The nanobody covered a largely nonpolar patch on the signal recognition particle 19 kDa protein of Thermogladius calderae, where two helices and their adjoining loops lay close to the N-terminal segment. The structures and changes in binding described here all came from computation, and none was measured.

Target sequence: MSREYEKRKVVIYPHYIDCSSTRSEGRRVPKSLCVPNPTLEEIEKAARRLGFEVEVEADKKYPRMWRKAGRVVVNKVFSKTRLLKLISMELKKTRG

Starting nanobody sequence: QVQLVESGGGSVQAGGSLRLSCAASGSISSFHTLGWFRQAPGKEREGVAALYTKLNIPYYANSVKGRFTVSLDNAKNTVYLQMNSLKPEDTALYYCAASSRVVSISDGPSAWNYWGQGTQVTVSA

This is the structural model for those sequences.
């Protein structure tokens, strides 16, 4: 019996965690876990402190300012829901 | 420098149980992931179970869910694999593994930094 190993990634946008986003605007964590205006750098550092392998992808297309929302990409180990909760908790610790 | 030493392998009849141990020579808390792989003759080494050490979160291959349990004893610097309801297809050389990063058992063996030498588990019909 063979097993197929597949490397998968989870994409995290700041609006998934942002207190200023509503659920319909894309927030994926409850308000009890949200963080106001999280930056890509803060999310990257939080994921790295948790031990994840992390890449940051920024949108560099200059004429599309409203498309500046970059994203953080990590190896999939946990569900997106669990990962977002872990990162949100880590961000809250950092912000104090 | 970290060394991983497995123990607890052996022979058992189908339906039986075994507990594998993996003792670490260095601080086991320095790893984000501790896990177990296995390799049957003629097959690729495959992930079985792993533990995210920061929050003690286990995860398993589908083939062993509900039968195997991974756990950590920080005081003894040892990770365990409790194997229940064993089947002949569980027969393999079992390896303890560790990573300095959070990794998936689905990422394959190359994502893991440290390996034990293995302990044989044989399950007879």
């Amino acid at each position: 019996m063979s097993r197929e190993y597949e490397k998968r990634k989870v994409v995290i946008y700041p609006h998934y965690i942002d207190c200023s986003s509503t659920r319909s605007e894309g927030r994926r964590v409850p308000k009890s876990l949200c963080v106001p205006n999280p930056t890509l750098e803060e999310i990257e550092k939080a994921a790295r402190r948790l031990g994840f392998e992390v890449e940051v992808e920024a949108d560099k297309k200059y004429p599309r300012m409203w498309r500046k929302a970059g994203r953080v990409v990590v190896n999939k180990v946990f569900s997106k829901t669990r990962l977002l909760k872990l990162i949100s908790m880590e961000l809250k610790k950092t912000r104090g | 420098q970290v060394q991983l030493v497995e123990s607890g392998g052996g022979s058992v009849q189908a339906g039986g149980s075994l507990r594998l141990s993996c003792a670490a020579s260095g601080s086991i808390s320095s790893f984000h992931t501790l896990g177990w792989f296995r390799q049957a003759p003629g097959k690729e080494r495959e992930g079985v179970a792993a533990l995210y050490t920061k929050l003690n979160i286990p995860y398993y291959a589908n083939s062993v869910k509900g039968r195997f349990t991974v756990s950590l004893d920080n005081a003894k610097n040892t990770v365990y694999l409790q194997m229940n309801s064993l089947k002949p297809e569980d027969t393999a050389l079992y390896y303890c593994a560790a990573s300095s990063r959070v990794v998936s058992i689905s990422d394959g063996p190359s994502a893991w930094n440290y390996w034990g030498q293995g302990t044989q588990v044989t399950v007879s019909a």

Residues were numbered sequentially along each chain, without an antibody scheme. At the start, the binder's CDR1 and CDR3 met the target's turn at Leu50, Gly51 and Phe52, while CDR2 reached from Leu50 across Val77 and Phe78 to the helix bearing Arg82 and Leu86. Each variant was made from, and compared with, the best design up to that point, called the parent.

Lys54 to Asp in CDR2, with Ser104 to Tyr in CDR3, underperformed the starting design badly in silico. Lys54 had rested on the target's Leu50 and Ser104 on its Val77, but the variant could not be placed reliably. A short acid near nonpolar surface or a ring in a tight space could each have been responsible.

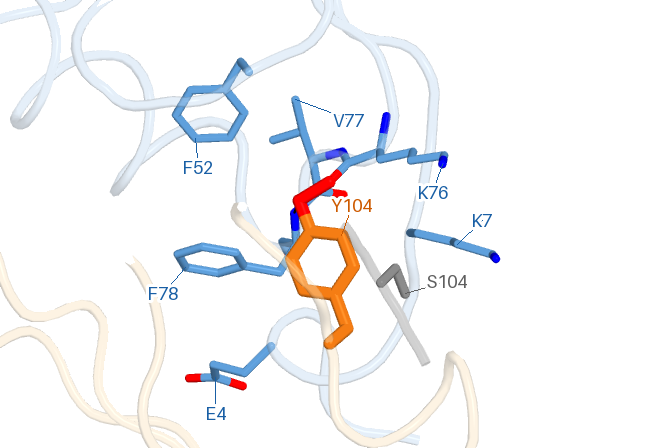
Ser104 to Tyr near the target's Lys76, Val77 and Phe78, with the old side chain gray, the new one orange and target residues blue. The close-ups each come from a single predicted structure, whose polar contacts are dashed; the text follows the consensus of the predictions, so the two can differ.

Ser106 to Leu and Asp107 to Pro, both in CDR3, left predicted binding about level. Leu106 found the target's Tyr5 where serine had no steady partner, but Pro107 gave up a faint touch on Asn75, and the binder's Ser104 stopped packing on Val77. Gain and loss may have cancelled, and the parent stayed.

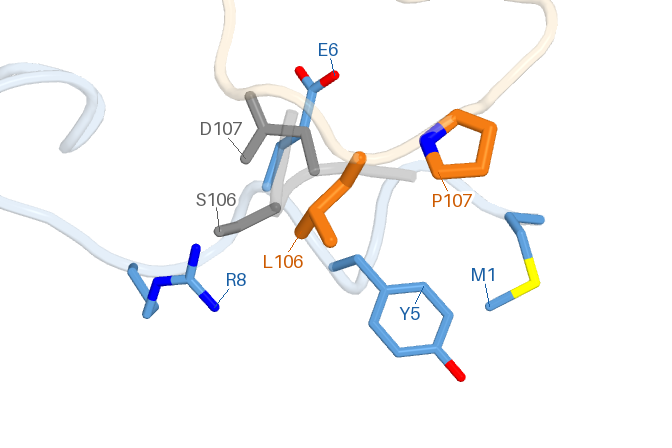
Ser106 to Leu and Asp107 to Pro beside the target's Tyr5, Glu6 and Arg8, with the old binder laid onto the new pose.

With His32 to Phe in CDR1 and Tyr59 to Met in CDR2, the variant outperformed the parent in silico and replaced it. Phe32 surrendered histidine's hydrogen bond to the target's Leu50 backbone and instead lay against both Leu50 and Gly51. Met59 kept tyrosine's contact with Val77 but not with Phe78. A nonpolar ring plausibly suited the flat surface at the glycine, though neither mutation was tested alone.

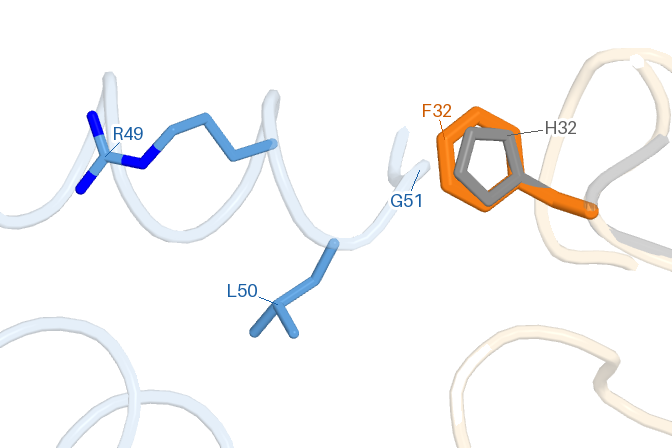
His32 to Phe beside the target's Arg49, Leu50 and Gly51.

Arg101 to Tyr and Val102 to Pro, in CDR3, together underperformed in silico. Tyr101 leaned on the target's Glu53, whereas arginine had only grazed Gly51. Pro102 still covered Gly51, Phe52 and Val77, but lost valine's contact with Phe78 and its backbone hydrogen bonds to Gly51 and Asn75. Proline has no amide hydrogen and restricts the backbone, which probably disrupted this pairing.

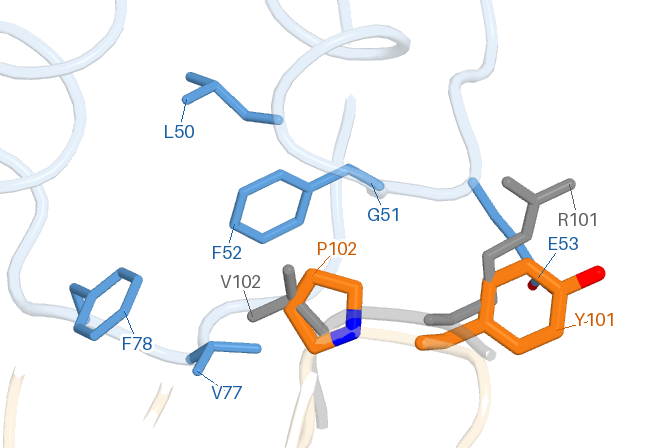
Arg101 to Tyr and Val102 to Pro beside the target's Gly51, Phe52, Glu53 and Val77.

The variant carrying Ser100 to Tyr and Val102 to Thr outperformed in silico and became the parent. Neither residue at CDR3 position 100 held a steady target contact. Thr102 let go of the target's Phe78 but kept valine's other contacts and added a hydrogen bond to the Leu50 backbone. Elsewhere, the binder's Lys54 bonded to the Arg49 backbone and its Ile57 reached Leu86. Threonine offers a hydroxyl within valine's shape, a likely advantage here, although Tyr100 may have helped indirectly.

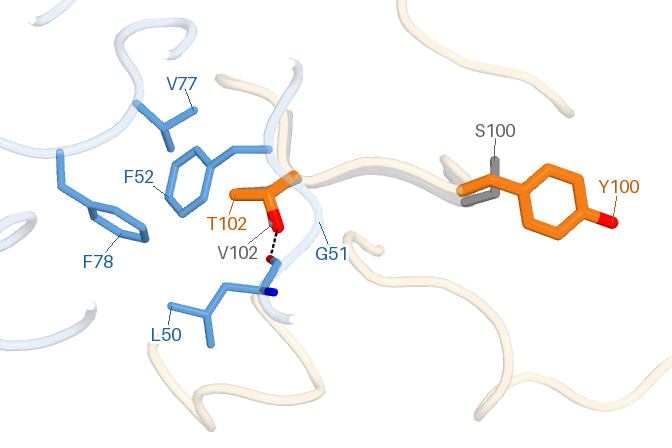
Ser100 to Tyr and Val102 to Thr, with the target's Leu50, Gly51, Phe52 and Val77.

Tyr52 to Asp in CDR2, paired with Ser104 to Asn, underperformed by a wide margin in silico. Tyr52 had covered the target's Val77 and Phe78, while Ser104 only skimmed Lys76 and Val77. No dependable binding mode emerged, perhaps because a small charged group had replaced a ring on hydrophobic surface.

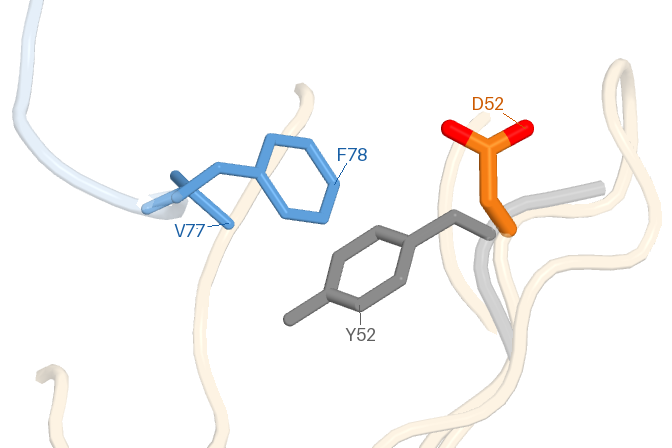
Tyr52 to Asp near the target's Val77 and Phe78, laid onto the parent's pose.

Thr102 to Ile with Val103 to Trp also underperformed severely in silico. Ile102 kept the backbone bonds and reached the target's Phe78, but had no hydroxyl for Leu50. Trp103 settled against Lys7 and Glu53, where valine had brushed Asn75 and Val77. The binder's Lys54 lost its bond to Arg49 and Ile57 left Leu86, suggesting that added bulk in CDR3 disturbed the seating of CDR2.

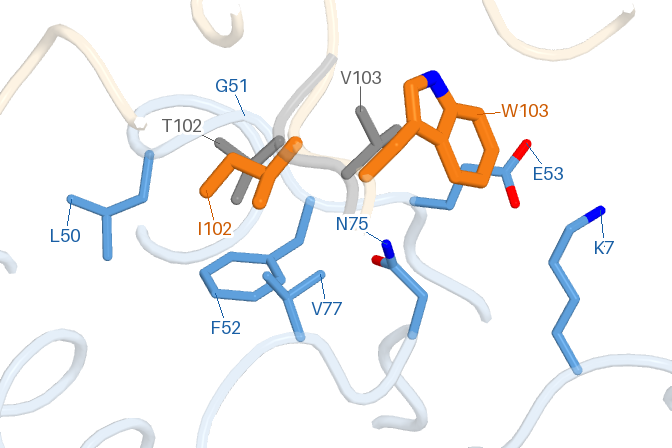
Thr102 to Ile and Val103 to Trp among the target's Lys7, Leu50, Gly51 and Glu53.

Combining Lys54 to Gly with Ile57 to Met gave a variant that heavily underperformed in silico. Lys54 had bonded to the target's Arg49 backbone and lain on Leu50, and Ile57 had nestled among Phe78, Arg82 and Leu86. The variant's placement was uncertain, but removing one side chain and making the other more flexible may have loosened CDR2.

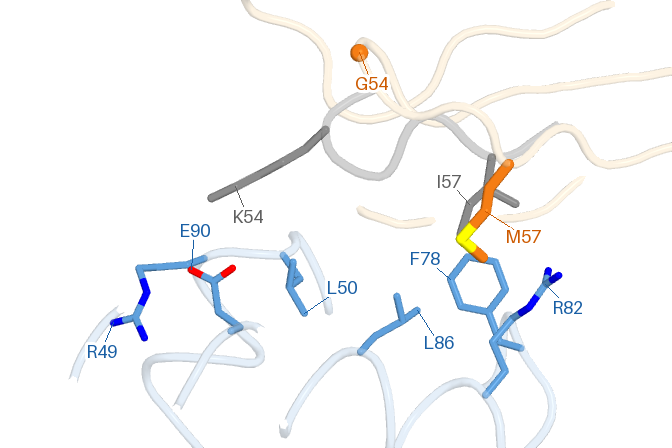
Lys54 to Gly and Ile57 to Met near the target's Arg49, Leu50, Phe78 and Leu86, laid onto the parent's pose.

Thr102 to Gln and Val103 to Gly produced another large underperformance in silico. No trustworthy complex was found to compare with threonine's close fit at the target's turn. Val103 had made only slight contact, so glycine may have mattered through loop flexibility, while glutamine may have been too long for threonine's place.

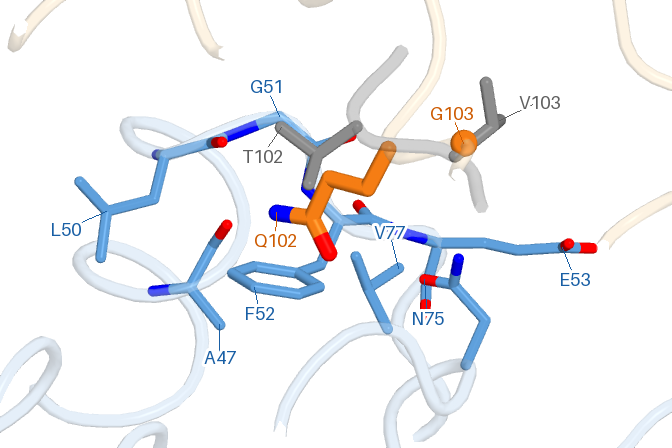
Thr102 to Gln and Val103 to Gly near the target's Leu50, Gly51 and Asn75, laid onto the parent's pose.

When Phe32 to Trp was joined by Leu55 to Asp in CDR2, the variant underperformed sharply in silico. Phe32 had spanned the target's Arg49, Leu50 and Gly51, and Leu55 had pressed on Phe78 and Leu86. The new binder had no reliable position. Burying a carboxylate against hydrophobic residues would be costly, though the larger ring could also have contributed.

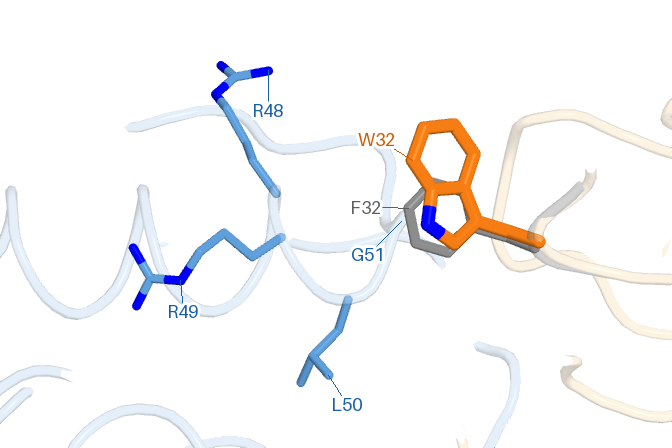
Phe32 to Trp near the target's Arg49, Leu50 and Gly51, laid onto the parent's pose.

Reverting Phe32 to His and Thr102 to Val underperformed in silico. His32 met only the target's Gly51, leaving Arg49 and Leu50. Val102 regained Phe78 but lost the bond to Leu50, and the binder's Ile57 came off Leu86. Both reversions thus weakened the modelled hold on the turn.

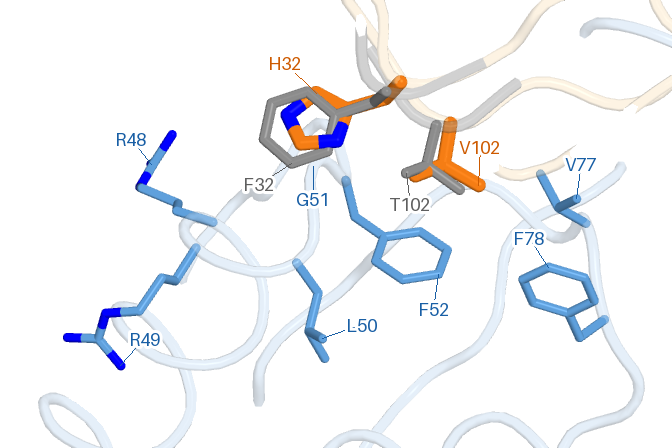
Phe32 to His and Thr102 to Val beside the target's Arg49, Leu50, Gly51 and Phe78.

Asp107 to Gly and Gly108 to Asp, a swap within CDR3, outperformed the parent in silico and were carried forward. Both old residues had merely grazed the target's Tyr5. Now Asp108 packed against it, Gly107 lightly met Tyr5 and Glu6, and the binder's Ser106 formed a backbone-to-backbone hydrogen bond with Glu6. Moving the glycine may have let the loop bend toward the N-terminal segment.

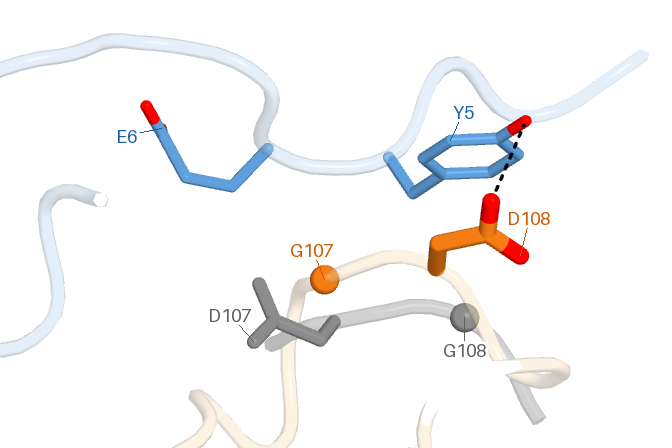
Asp107 to Gly and Gly108 to Asp beside the target's Tyr5 and Glu6.

Phe32 to Glu together with Tyr52 to Trp underperformed greatly in silico. The parent's rings had covered the target's turn and its Val77 and Phe78, and the variant yielded no credible pose. Glutamate probably suited the turn poorly, and tryptophan may have overfilled tyrosine's space.

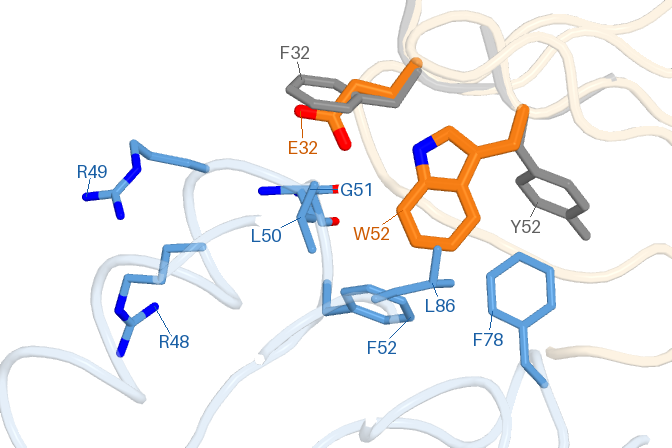
Phe32 to Glu and Tyr52 to Trp near the target's Leu50, Gly51 and Phe78, laid onto the parent's pose.

The pairing of Met59 to Tyr and Gly107 to Lys underperformed in silico. Methionine had by now been resting on the target's Phe78, whereas Tyr59 found no lasting contact. Lys107 only skirted Glu4, Tyr5 and Glu6 despite its complementary charge, and the binder's Ser106 lost its bond to Glu6, consistent with a loop shape that depended on glycine.

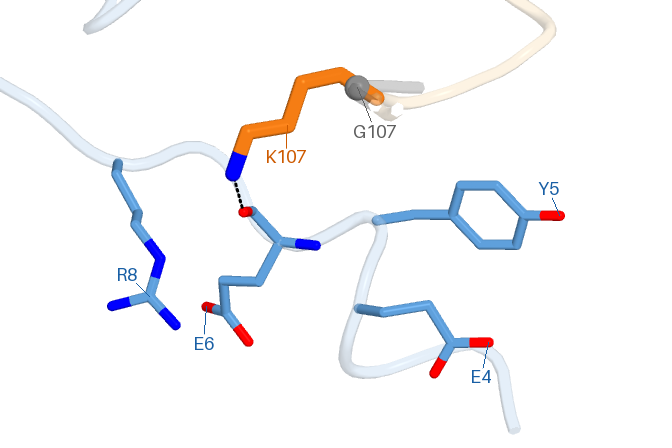
Gly107 to Lys beside the target's Glu4, Tyr5 and Glu6.

Thr102 to Val, this time with Asn113 to Asp in CDR3, underperformed in silico as well. Position 113 had no steady target contact before or after. Val102 kept its packing and its backbone bond to the target's Gly51 but lost the bonds to Leu50 and Asn75, making it the likelier cause.

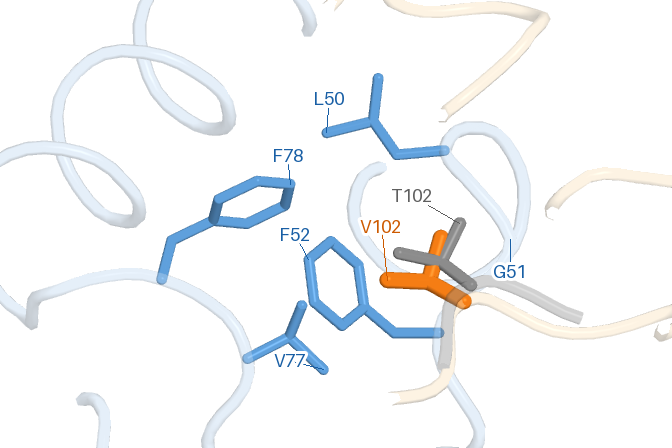
Thr102 to Val among the target's Leu50, Gly51, Phe52 and Val77.

In silico, Thr102 to Val with Gly107 to Asp likewise underperformed. Valine traded the bond to the target's Leu50 for contact with Phe78, and Asp107 lost glycine's light touch on Tyr5 and Glu6. The binder's Ser106 released Glu6 and its Ile57 left Leu86, so either mutation could have mattered.

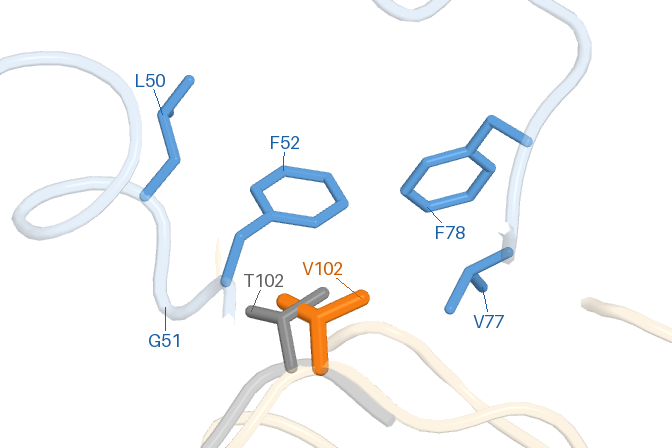
Thr102 to Val beside the target's Leu50, Gly51 and Phe78.

A variant with Phe32 to Trp and Ser104 to Trp fell far below the parent in silico. Both tryptophans met the same target residues as their predecessors. The binder's Thr102 gained Phe78, while Ile57 lost Leu86 and Ser106 lost its bond to Glu6. These modest changes did not explain so large a drop.

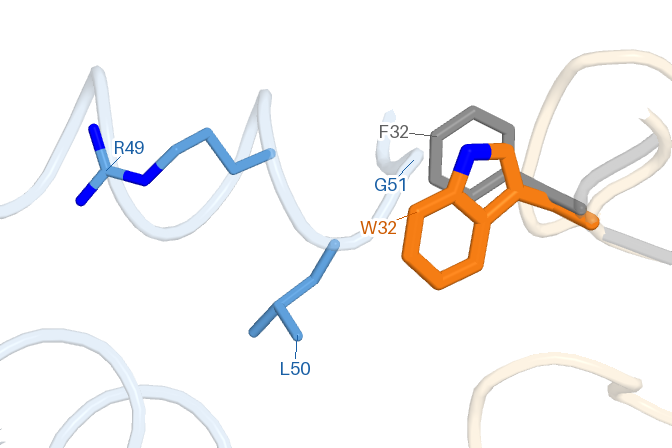
Phe32 to Trp beside the target's Arg49, Leu50 and Gly51.

Tyr52 to Leu and Ile57 to Leu underperformed drastically in silico. Leu52 kept the target's Phe78 but lost Val77, and Leu57 kept Phe78 and Arg82 but lost Leu86. The binder shifted, its Leu55 leaving Phe78, Ser106 leaving Glu6 and Pro109 leaving Tyr5. Shape apparently mattered here as well as hydrophobicity.

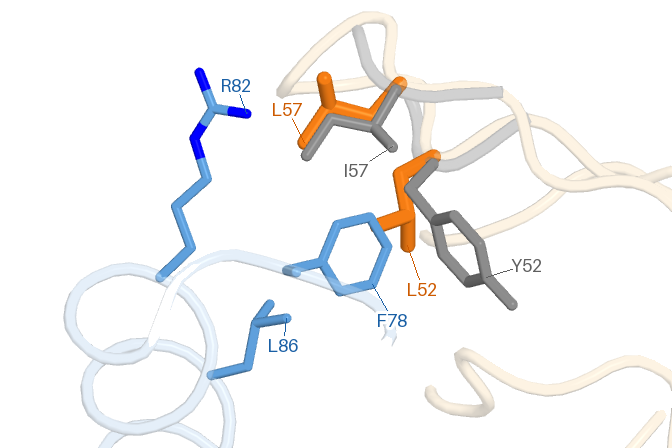
Tyr52 to Leu and Ile57 to Leu near the target's Phe78, Arg82 and Leu86, with the old binder laid onto the new pose.

The best design overall carried His32 to Phe, Tyr59 to Met, Ser100 to Tyr, Val102 to Thr, Asp107 to Gly and Gly108 to Asp. It far outperformed the starting nanobody in silico, with a confidently modelled interface.

Final sequence: QVQLVESGGGSVQAGGSLRLSCAASGSISSFFTLGWFRQAPGKEREGVAALYTKLNIPMYANSVKGRFTVSLDNAKNTVYLQMNSLKPEDTALYYCAASYRTVSISGDPSAWNYWGQGTQVTVSA

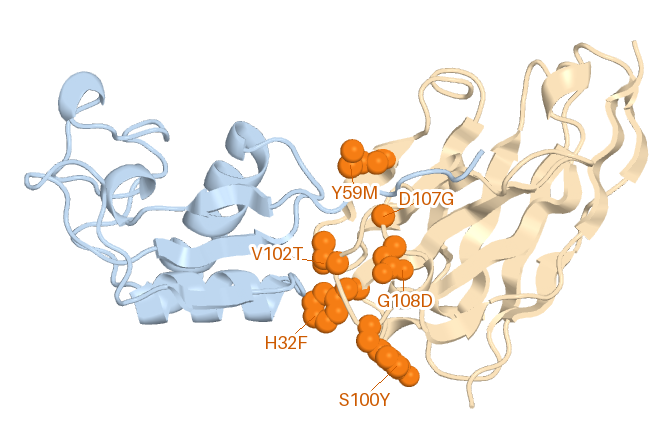
The final complex, with the target pale blue, the binder pale orange and side chains that differ from the start as orange spheres.

The predictions favored a binder that gripped the target in three places. At the Arg49 to Phe52 turn, they favored Phe32 lying across the surface, Lys54 bonding to the backbone, and a small, branched hydroxyl side chain at 102, where threonine bonded to Leu50 while its backbone paired with Gly51 and Asn75. Beside it, Arg101 formed a salt bridge with the target's Glu53. Over the target's Val77, Phe78 and Leu86, they favored the fitted, largely nonpolar cluster of Tyr52, Leu55, Ile57 and Met59. At the target's Tyr5 and Glu6, they favored a loop with Gly107, in which the Ser106 backbone bonded to Glu6 while Asp108 and Pro109 met Tyr5.

Because mutations came in pairs, the individual preferences remained inferences. On that basis, the predictions argued against acids at binder positions 32, 52, 54 and 55, tryptophan at 32, 52 and 103, anything larger than serine at 104, and replacing Thr102 or Gly107.